# Editing a helical minibinder against Si:busm1-57f23.1

The target is Si:busm1-57f23.1 from Oryzias sinensis, possibly a single domain of it.

Target sequence: TSATSLLTPISVCSFQAEKSYMLGGWFEINPESAEVQDAAQHVVKTINSKAKYKKMFKLLSVSSAKRQITNAINFKVDMVLGRTKCLNSGNHDLNNCTLTKRQLQCNSDVLFNPSDSRHHVQNYKCKKLVTKV

Starting binder: QSFKEISNQYMGMLIQFALEILDEARAKGFSKEKIRRLERLFRRKFQKIEREAKSEKEAEEILEEAKRKLEELKKKLQ

Folding the sequences together gives this model.
Amino acid sequence: TSATSLLTPISVCSFQAEKSYMLGGWFEINPESAEVQDAAQHVVKTINSKAKYKKMFKLLSVSSAKRQITNAINFKVDMVLGRTKCLNSGNHDLNNCTLTKRQLQCNSDVLFNPSDSRHHVQNYKCKKLVTKV
Amino acid sequence: QSFKEISNQYMGMLIQFALEILDEARAKGFSKEKIRRLERLFRRKFQKIEREAKSEKEAEEILEEAKRKLEELKKKLQ
């Protein structure tokens, strides 16, 4: 059928296509990779702009990440944010903002469109991270 | 719709192929600048598909051109 012929790979002997993934599936990806870190930073930017916290948060770590390839690259990220002393009412360089003890655990769905290199944060959910003893 | 679904399948195949090429280039030690050039090349191809694929025939033509260019690039990587 036409759909099958359109999916013929450039090289039928490509072993990466054979082993890598199925289109549309969710697979774990290295949280420290540049693509995951970029997506996570966009989540932080969105949270600082929309969540109405008094103080700015910055990314501390990405705990886990999954990637799905459709007509775009979709990410599911689980991350930890740290509250800073910088007020969320100006244009601050977060690198110069002193951390406080408050942390958030956040998860988010992010779409990356490779045609324009834009991230779209689809949703996010954050909760206070309980300080361990 | 069947045409929209076929176009999305083309995009997914190209994205996967581009990611495989980038991974291979990184494994071969390509500089950050050369990786950025590859990324820009892929971005242009994706933009063309999004902008110009208005029918199944146009999508097939754009895909075949993209595959040919990527094959040329892969040969130069070797």
């Amino acid at each position: 059928t036409s759909a099958t012929s359109l999916l013929t790979p450039i090289s039928v002997c490509s072993f990466q296509a054979e082993k890598s993934y199925m289109l549309g599936g969710w697979f774990e990806i290295n949280p420290e990779s540049a693509e995951v870190q970029d997506a996570a930073q966009h989540v932080v930017k969105t949270i600082n702009s929309k969540a109405k916290y008094k103080k700015m948060f910055k990314l501390l770590s990405v705990s886990s990440a999954k990637r799905q390839i459709t007509n775009a690259i979709n990410f599911k990220v689980d991350m930890v944010l740290g509250r800073t002393k910088c007020l969320n009412s100006g244009n601050h360089d977060l690198n110069n903002c002193t951390l406080t003890k408050r942390q958030l655990q956040c998860n988010s769905d992010v779409l990356f469109n490779p045609s324009d290199s834009r991230h779209h944060v689809q949703n996010y959910k954050c909760k206070k991270l309980v300080t361990k003893v | 719709q069947s045409f929209k679904e076929i176009s999305n399948q083309y995009m997914g195949m190209l994205i996967q192929f581009a990611l495989e090429i980038l991974d291979e280039a990184r494994a071969k030690g390509f500089s950050k600048e050369k990786i950025r050039r590859l990324e820009r090349l892929f971005r242009r191809k994706f933009q063309k598909i999004e902008r110009e694929a208005k029918s199944e025939k146009e999508a097939e033509e754009i895909l075949e051109e993209a595959k040919r260019k990527l094959e040329e690039l892969k040969k130069k990587l070797q």

Every structure and binding effect here comes from computation, with nothing measured.

## Helix 1 at the target's N71 loop, and helix 3

Consider N8Y/G12Q. Relative to the starting design, our first reference, predicted affinity is lowered. In the reference, binder N8 hydrogen-bonds to target N71, while G12 just grazes target L23, I69, T70 and N71. The mutant cannot be placed reliably, so its contacts are unknown. Both edits add bulk close to the target, which makes crowding a reasonable guess.

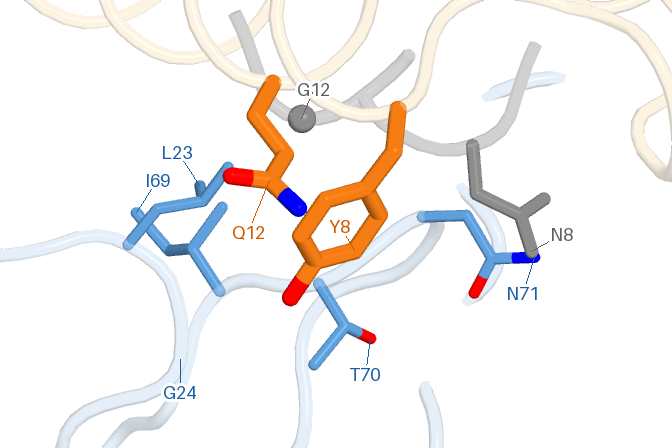
N8Y/G12Q laid onto the earlier pose near target L23, I69, T70 and N71, with old side chains gray, new ones orange and target residues blue. These views use one predicted model apiece and draw its polar contacts as dashes; some don't hold up in repeat predictions, and the text doesn't count them.

Predicted affinity following E60Q/L63I is maintained, and the reference stays. Both positions are on the binder's helix 3 and have no lasting contact with the target before or after. The pose moves and binder E20 meets target Y21, to no apparent benefit.

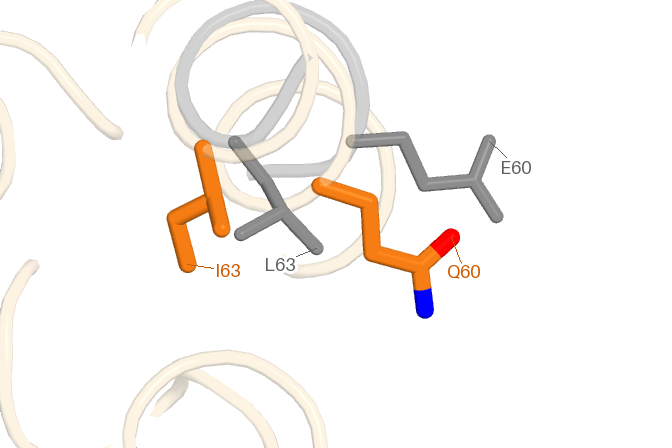
E60Q/L63I, with the old binder laid onto the new pose and no target residue close enough to draw.

## Helix 2 at the target's P114 loop

The way I see it, N8D/F46L is a large predicted gain for binding, and it becomes the reference. Binder D8 keeps the hydrogen bond and packing with target N71, and a carboxylate may accept that bond more strongly than an amide. On helix 2, L46 rests against target P114 and S115 as F46 did, but the pose shifts and binder F42 now reaches P114. Perhaps the smaller leucine lets the helix settle closer. I cannot split the credit between the edits.

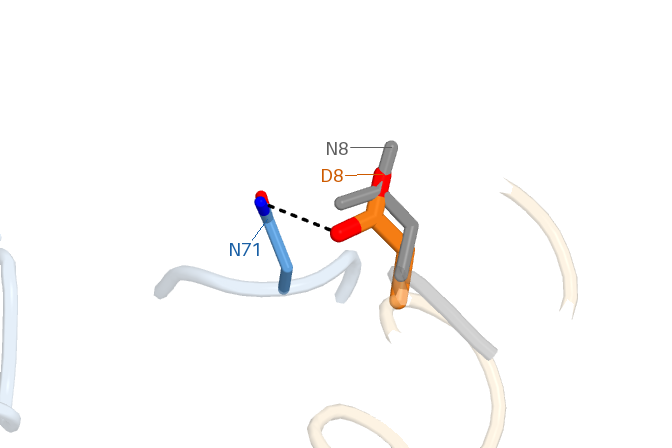
N8D beside target N71.

Judged against the reference, F42H/L46F confers greatly diminished binding in the prediction. Binder F46 still touches target P114 and S115, but H42 loses the contact F42 had with P114. Aromatic rings stack well on proline, and the smaller, more polar histidine may be a poor substitute. Restoring the bulk at 46 could also contribute.

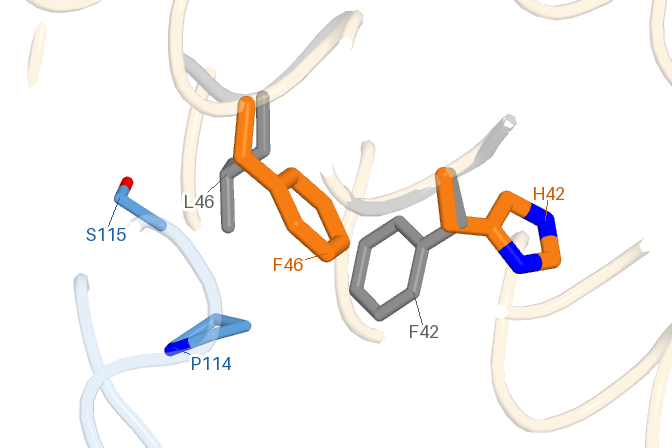
F42H/L46F near target P114 and S115, with the old binder laid onto the new pose.

## The edges of the helix 1 face, and helix 3

The short version for G12A/K67M: likely no change in predicted binding, so neither edit is kept. Binder A12 turns glycine's glancing contact into packing against target L23 and T70. On helix 3, M67 reaches target I10, S11 and F15, where lysine had no stable contact. Binder M13 and Q16 also meet target F15, but Q16 leaves target Y21, which may cancel any benefit.

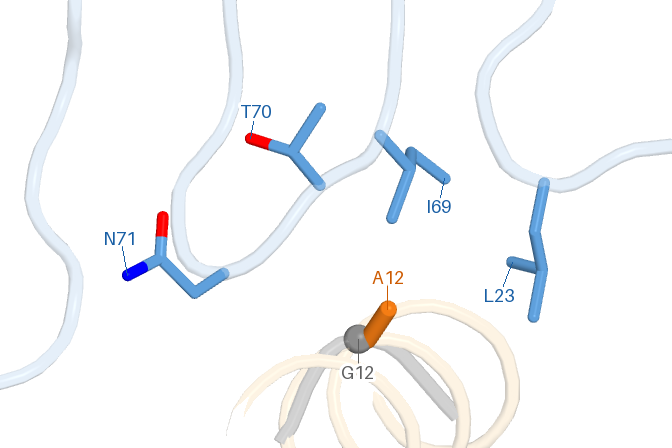
G12A among target L23, I69, T70 and N71, with the old binder laid onto the new pose.

Consider M11K/E20D. Relative to the reference, modelled affinity is neither raised nor lowered, and the pair is dropped. Binder M11 lies against target N71, whereas K11 only brushes N71 and S115. Shortening binder E20 removes its faint contact with target Y21, and binder Q47 stops packing against target S115. These contacts seem dispensable here.

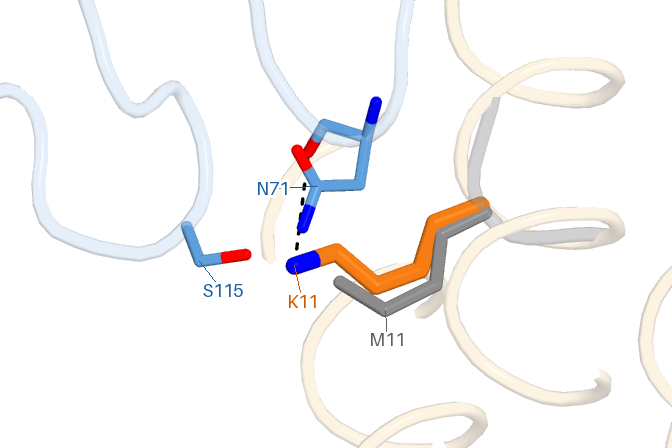
M11K near target N71 and S115, with the old binder laid onto the new pose.

Computed affinity following D8N/F42L decreases sharply from the reference. Binder N8 still hydrogen-bonds to target N71, though without the charge. L42 fails to hold target P114, and binder Q16 slips off target Y21. Both replacements for F42 have now lost the proline contact, which suggests that phenylalanine's reach matters, although each came with a second edit.

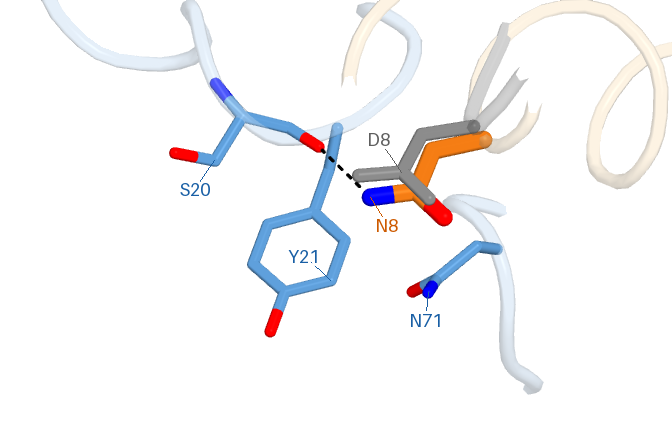
D8N with target S20, Y21 and N71, the old binder laid onto the new pose.

The way I see it, M11K/R68K is a predicted gain for binding, and this mutant is the new reference. Binder K11 again trades methionine's packing on target N71 for a light touch on N71 and S115, while position 68 on helix 3 stays clear of the target. Elsewhere, binder Q47 loses its packing on target S115, Q16 gains target L23, and binder D23 gains target Y21 despite nearing the like-charged target E35.

Closer seating of helix 1 could explain the gain. Since M11K was neutral alongside E20D, either R68K helps indirectly or E20D masked a benefit.

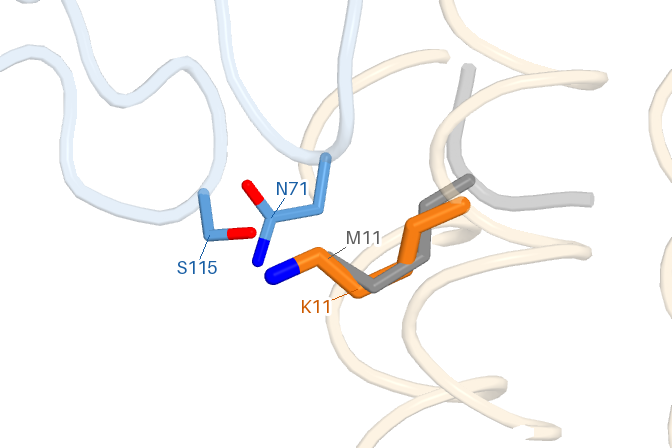
M11K beside target N71 and S115.

Judged against the reference, G12A/L22K confers no change in predicted binding and is not carried forward. Binder A12 again adds a methyl group against target L23 and T70. Position 22 on helix 1 has no lasting target contact as leucine or lysine. Binder D23 loses its salt bridge to target R67, possibly offsetting the extra packing.

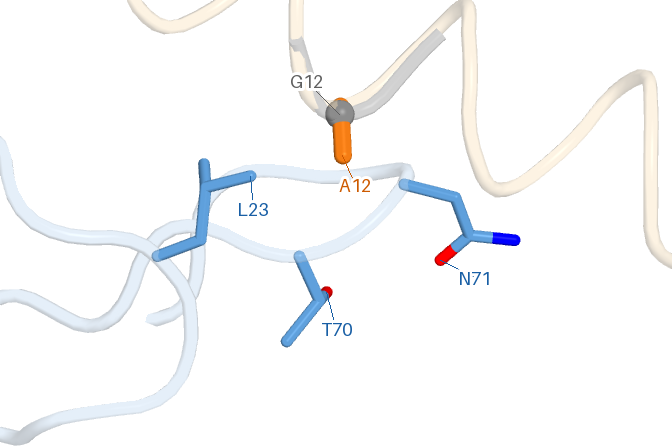
G12A beside target L23, T70 and N71.

The short version for K57E/K67M: likely worse binding, by prediction. Binder position 57 on helix 3 stays off the target, while M67 finds target V12 and F15. The pose shifts, and new contacts include a salt bridge from binder E20 to target K19. However, binder Q16 loses its hydrogen bond to the backbone of target Y21 and its packing on Y21 and L23. That looks like a poor exchange.

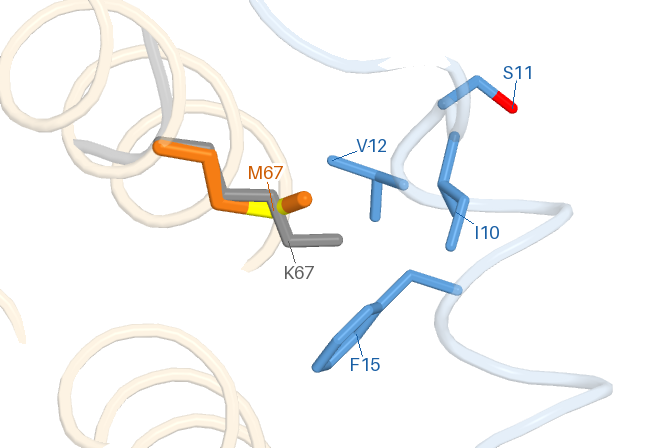
K67M near target I10, S11, V12 and F15, with the old binder laid onto the new pose.

Consider E20D/K67M. Relative to the reference, predicted affinity is lowered. Binder D20 gives up glutamate's packing on target Y21 for a salt bridge to target K19, and M67 lies against target I10, S11, V12 and F15. The pose moves, and binder Q16 again loses target Y21 and L23. In every K67M mutant, contact with target F15 comes as Q16 leaves Y21, so I suspect the two arrangements compete.

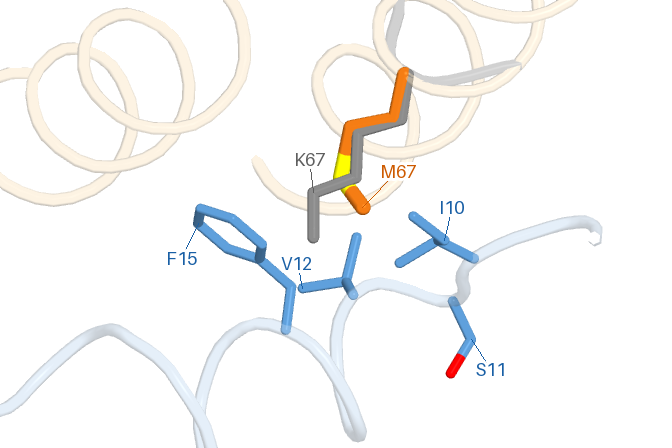
K67M against target I10, S11, V12 and F15, with the old binder laid onto the new pose.

## Around target N71 and S115

Expected affinity following D8R/E50H decreases steeply from the reference. Binder R8 still touches target N71, but without aspartate's hydrogen bond. On helix 2, H50 loses the bond that E50 made to target S115. The pose shifts, binder Q16 and L19 come off target Y21, and a salt bridge from binder E20 to target K19 does not make up for it. Each carboxylate plausibly helps pin a target loop, but their effects are not separated.

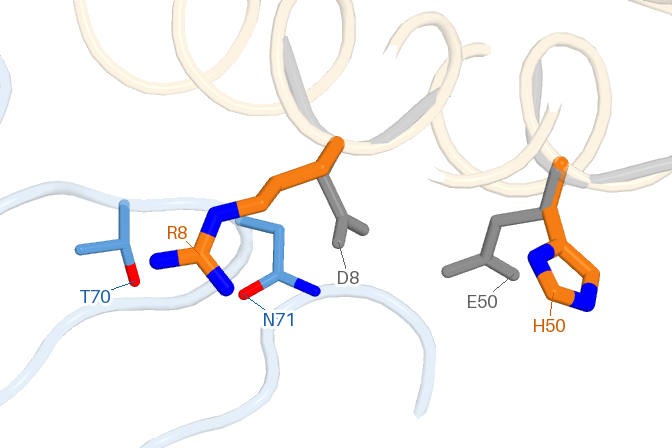
D8R/E50H near target T70 and N71, with the old binder laid onto the new pose.

The way I see it, Q9R/G12A/M13L is a gain for modelled binding, and all three edits enter the reference. Binder A12 packs against target L23 and T70, where glycine hardly reached. Position 9 has no lasting target contact either way, and L13 skims target L23 as M13 did.

Alanine suits a helix better than glycine, and this time no contact is lost elsewhere. Still, both earlier G12A mutants were neutral, so alanine cannot claim the gain alone.

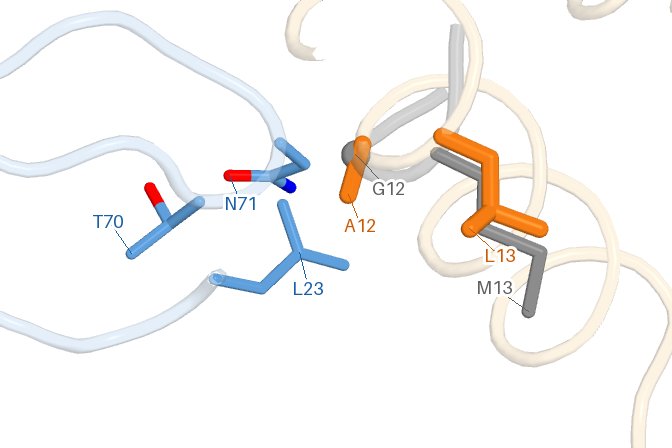
G12A/M13L beside target L23, T70 and N71.

## The middle of helix 1 and the polar residues of helix 2

Judged against the reference, I15E/R26G confers much weaker predicted binding, and no dependable pose emerges. In the reference, binder I15 nestles among target I69, N71, A72, I73 and P114. Burying a charge in that mostly nonpolar site should be costly. Binder R26 has no stable target contact, but glycine there could also weaken helix 1.

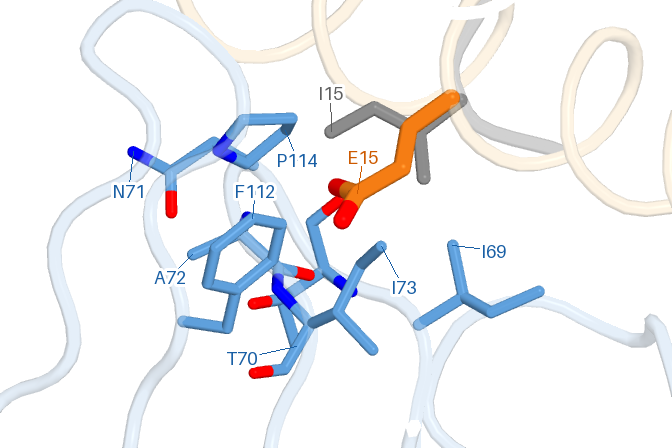
I15E laid onto the earlier pose among target I69, N71, A72, I73, F112 and P114.

The short version for R9Q/Q47R: likely no change in computed binding, and the reference stands. Binder position 9 remains off the target. R47 hydrogen-bonds to the backbone of target S115 just as Q47 does, so either long polar side chain seems to serve. Losing R9 at no evident cost also hints that it contributed little to the previous gain.

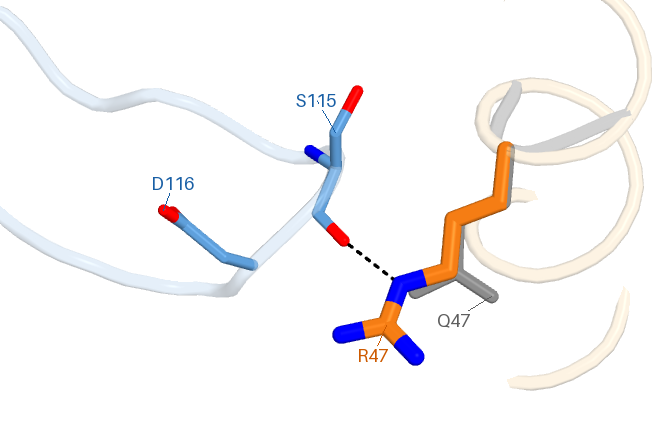
Q47R near target S115 and D116, with the old binder laid onto the new pose.

Consider L19N/E50A. Relative to the reference, predicted affinity is greatly lowered, and the mutant's placement is too uncertain to read. In the reference, binder L19 sits against target Y21, R67, I69 and I73, a surface that polar asparagine would probably cover poorly. Alanine at binder position 50 cannot make glutamate's hydrogen bond to target S115. Either loss could be responsible.

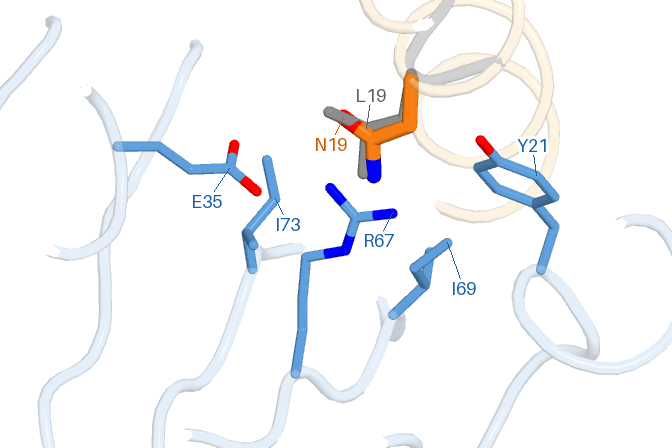
L19N laid onto the earlier pose near target Y21, E35, R67, I69 and I73.

Modelled affinity following Q16L/L19Q decreases drastically from the reference. Binder L16 finds packing with target K19, M22, L23 and I69, but its side chain cannot hydrogen-bond to the backbone of target Y21. Binder Q19 keeps target I69 and I73 while losing Y21 and R67. Binder E20 and D23 also let go of Y21. My reading is that the polar and nonpolar residues need their original order to hold this tyrosine.

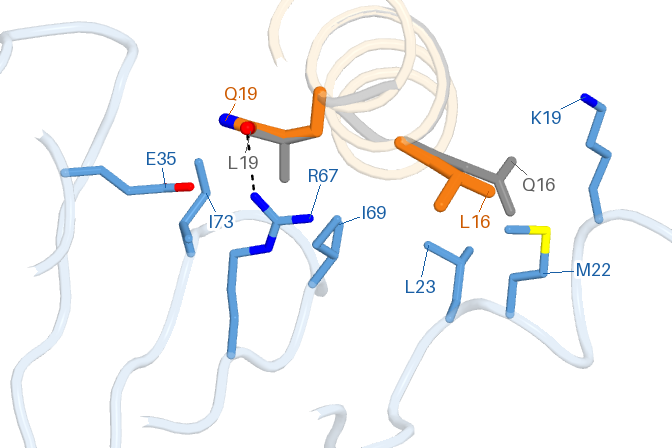
Q16L/L19Q near target K19, M22, L23, R67, I69 and I73, with the old binder laid onto the new pose.

The way I see it, K11M/R44E is a large predicted loss for binding, with no trustworthy pose. In the reference, binder K11 only grazes target N71 and S115, and R44 on helix 2 has no lasting target contact. Earlier designs tolerated M11, so the contacts do not explain this. Both edits remove positive charge, which may matter at longer range.

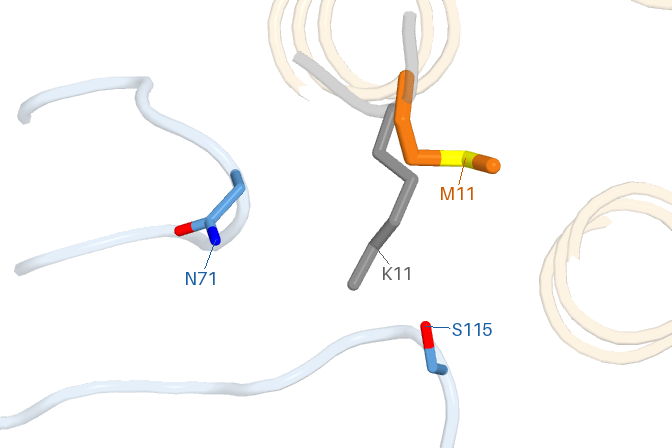
K11M laid onto the earlier pose near target N71 and S115.

## What this target wants from a binder

The best design overall carries N8D/Q9R/M11K/G12A/M13L/F46L/R68K. It is predicted to bind far better than the start, with a confidently modelled interface.

Final binder: QSFKEISDRYKALLIQFALEILDEARAKGFSKEKIRRLERLFRRKLQKIEREAKSEKEAEEILEEAKKKLEELKKKLQ

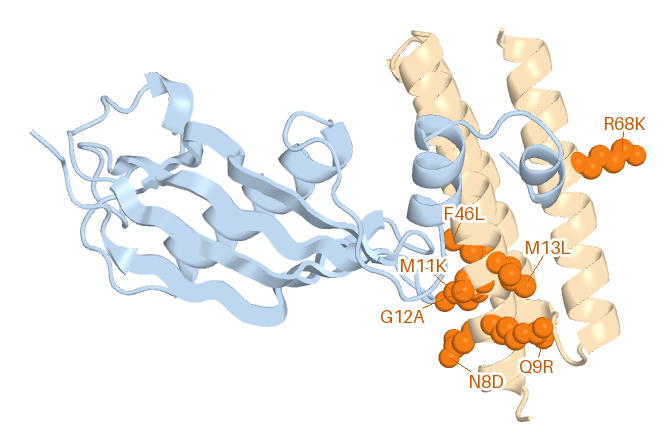
The final complex, target pale blue and binder pale orange, with side chains that differ from the start as orange spheres.

Every mutant combines edits, so preferences at single positions are inferences. On helix 1, the predictions favor nonpolar binder I15 and L19 over target I69 and I73, a small residue at 12, and aspartate at 8 to hydrogen-bond with target N71. They also favor keeping hold of target Y21, with binder Q16 bonding to its backbone, E20 packing against it, and D23 bonding to it while pairing with target R67.

On helix 2, they favor binder F42 and L46 against target P114, E50 bonding to target S115, and glutamine or arginine at 47 for the S115 backbone. Binder R43 also bonds to target S117, though it was never varied.

The predictions argue against bulk at binder positions 8 and 12, polar residues at 15 and 19, and replacing F42 or E50. They also caution against removing the positive charges at 11 and 44 together, and against reaching for target F15 with binder M67 at the expense of target Y21.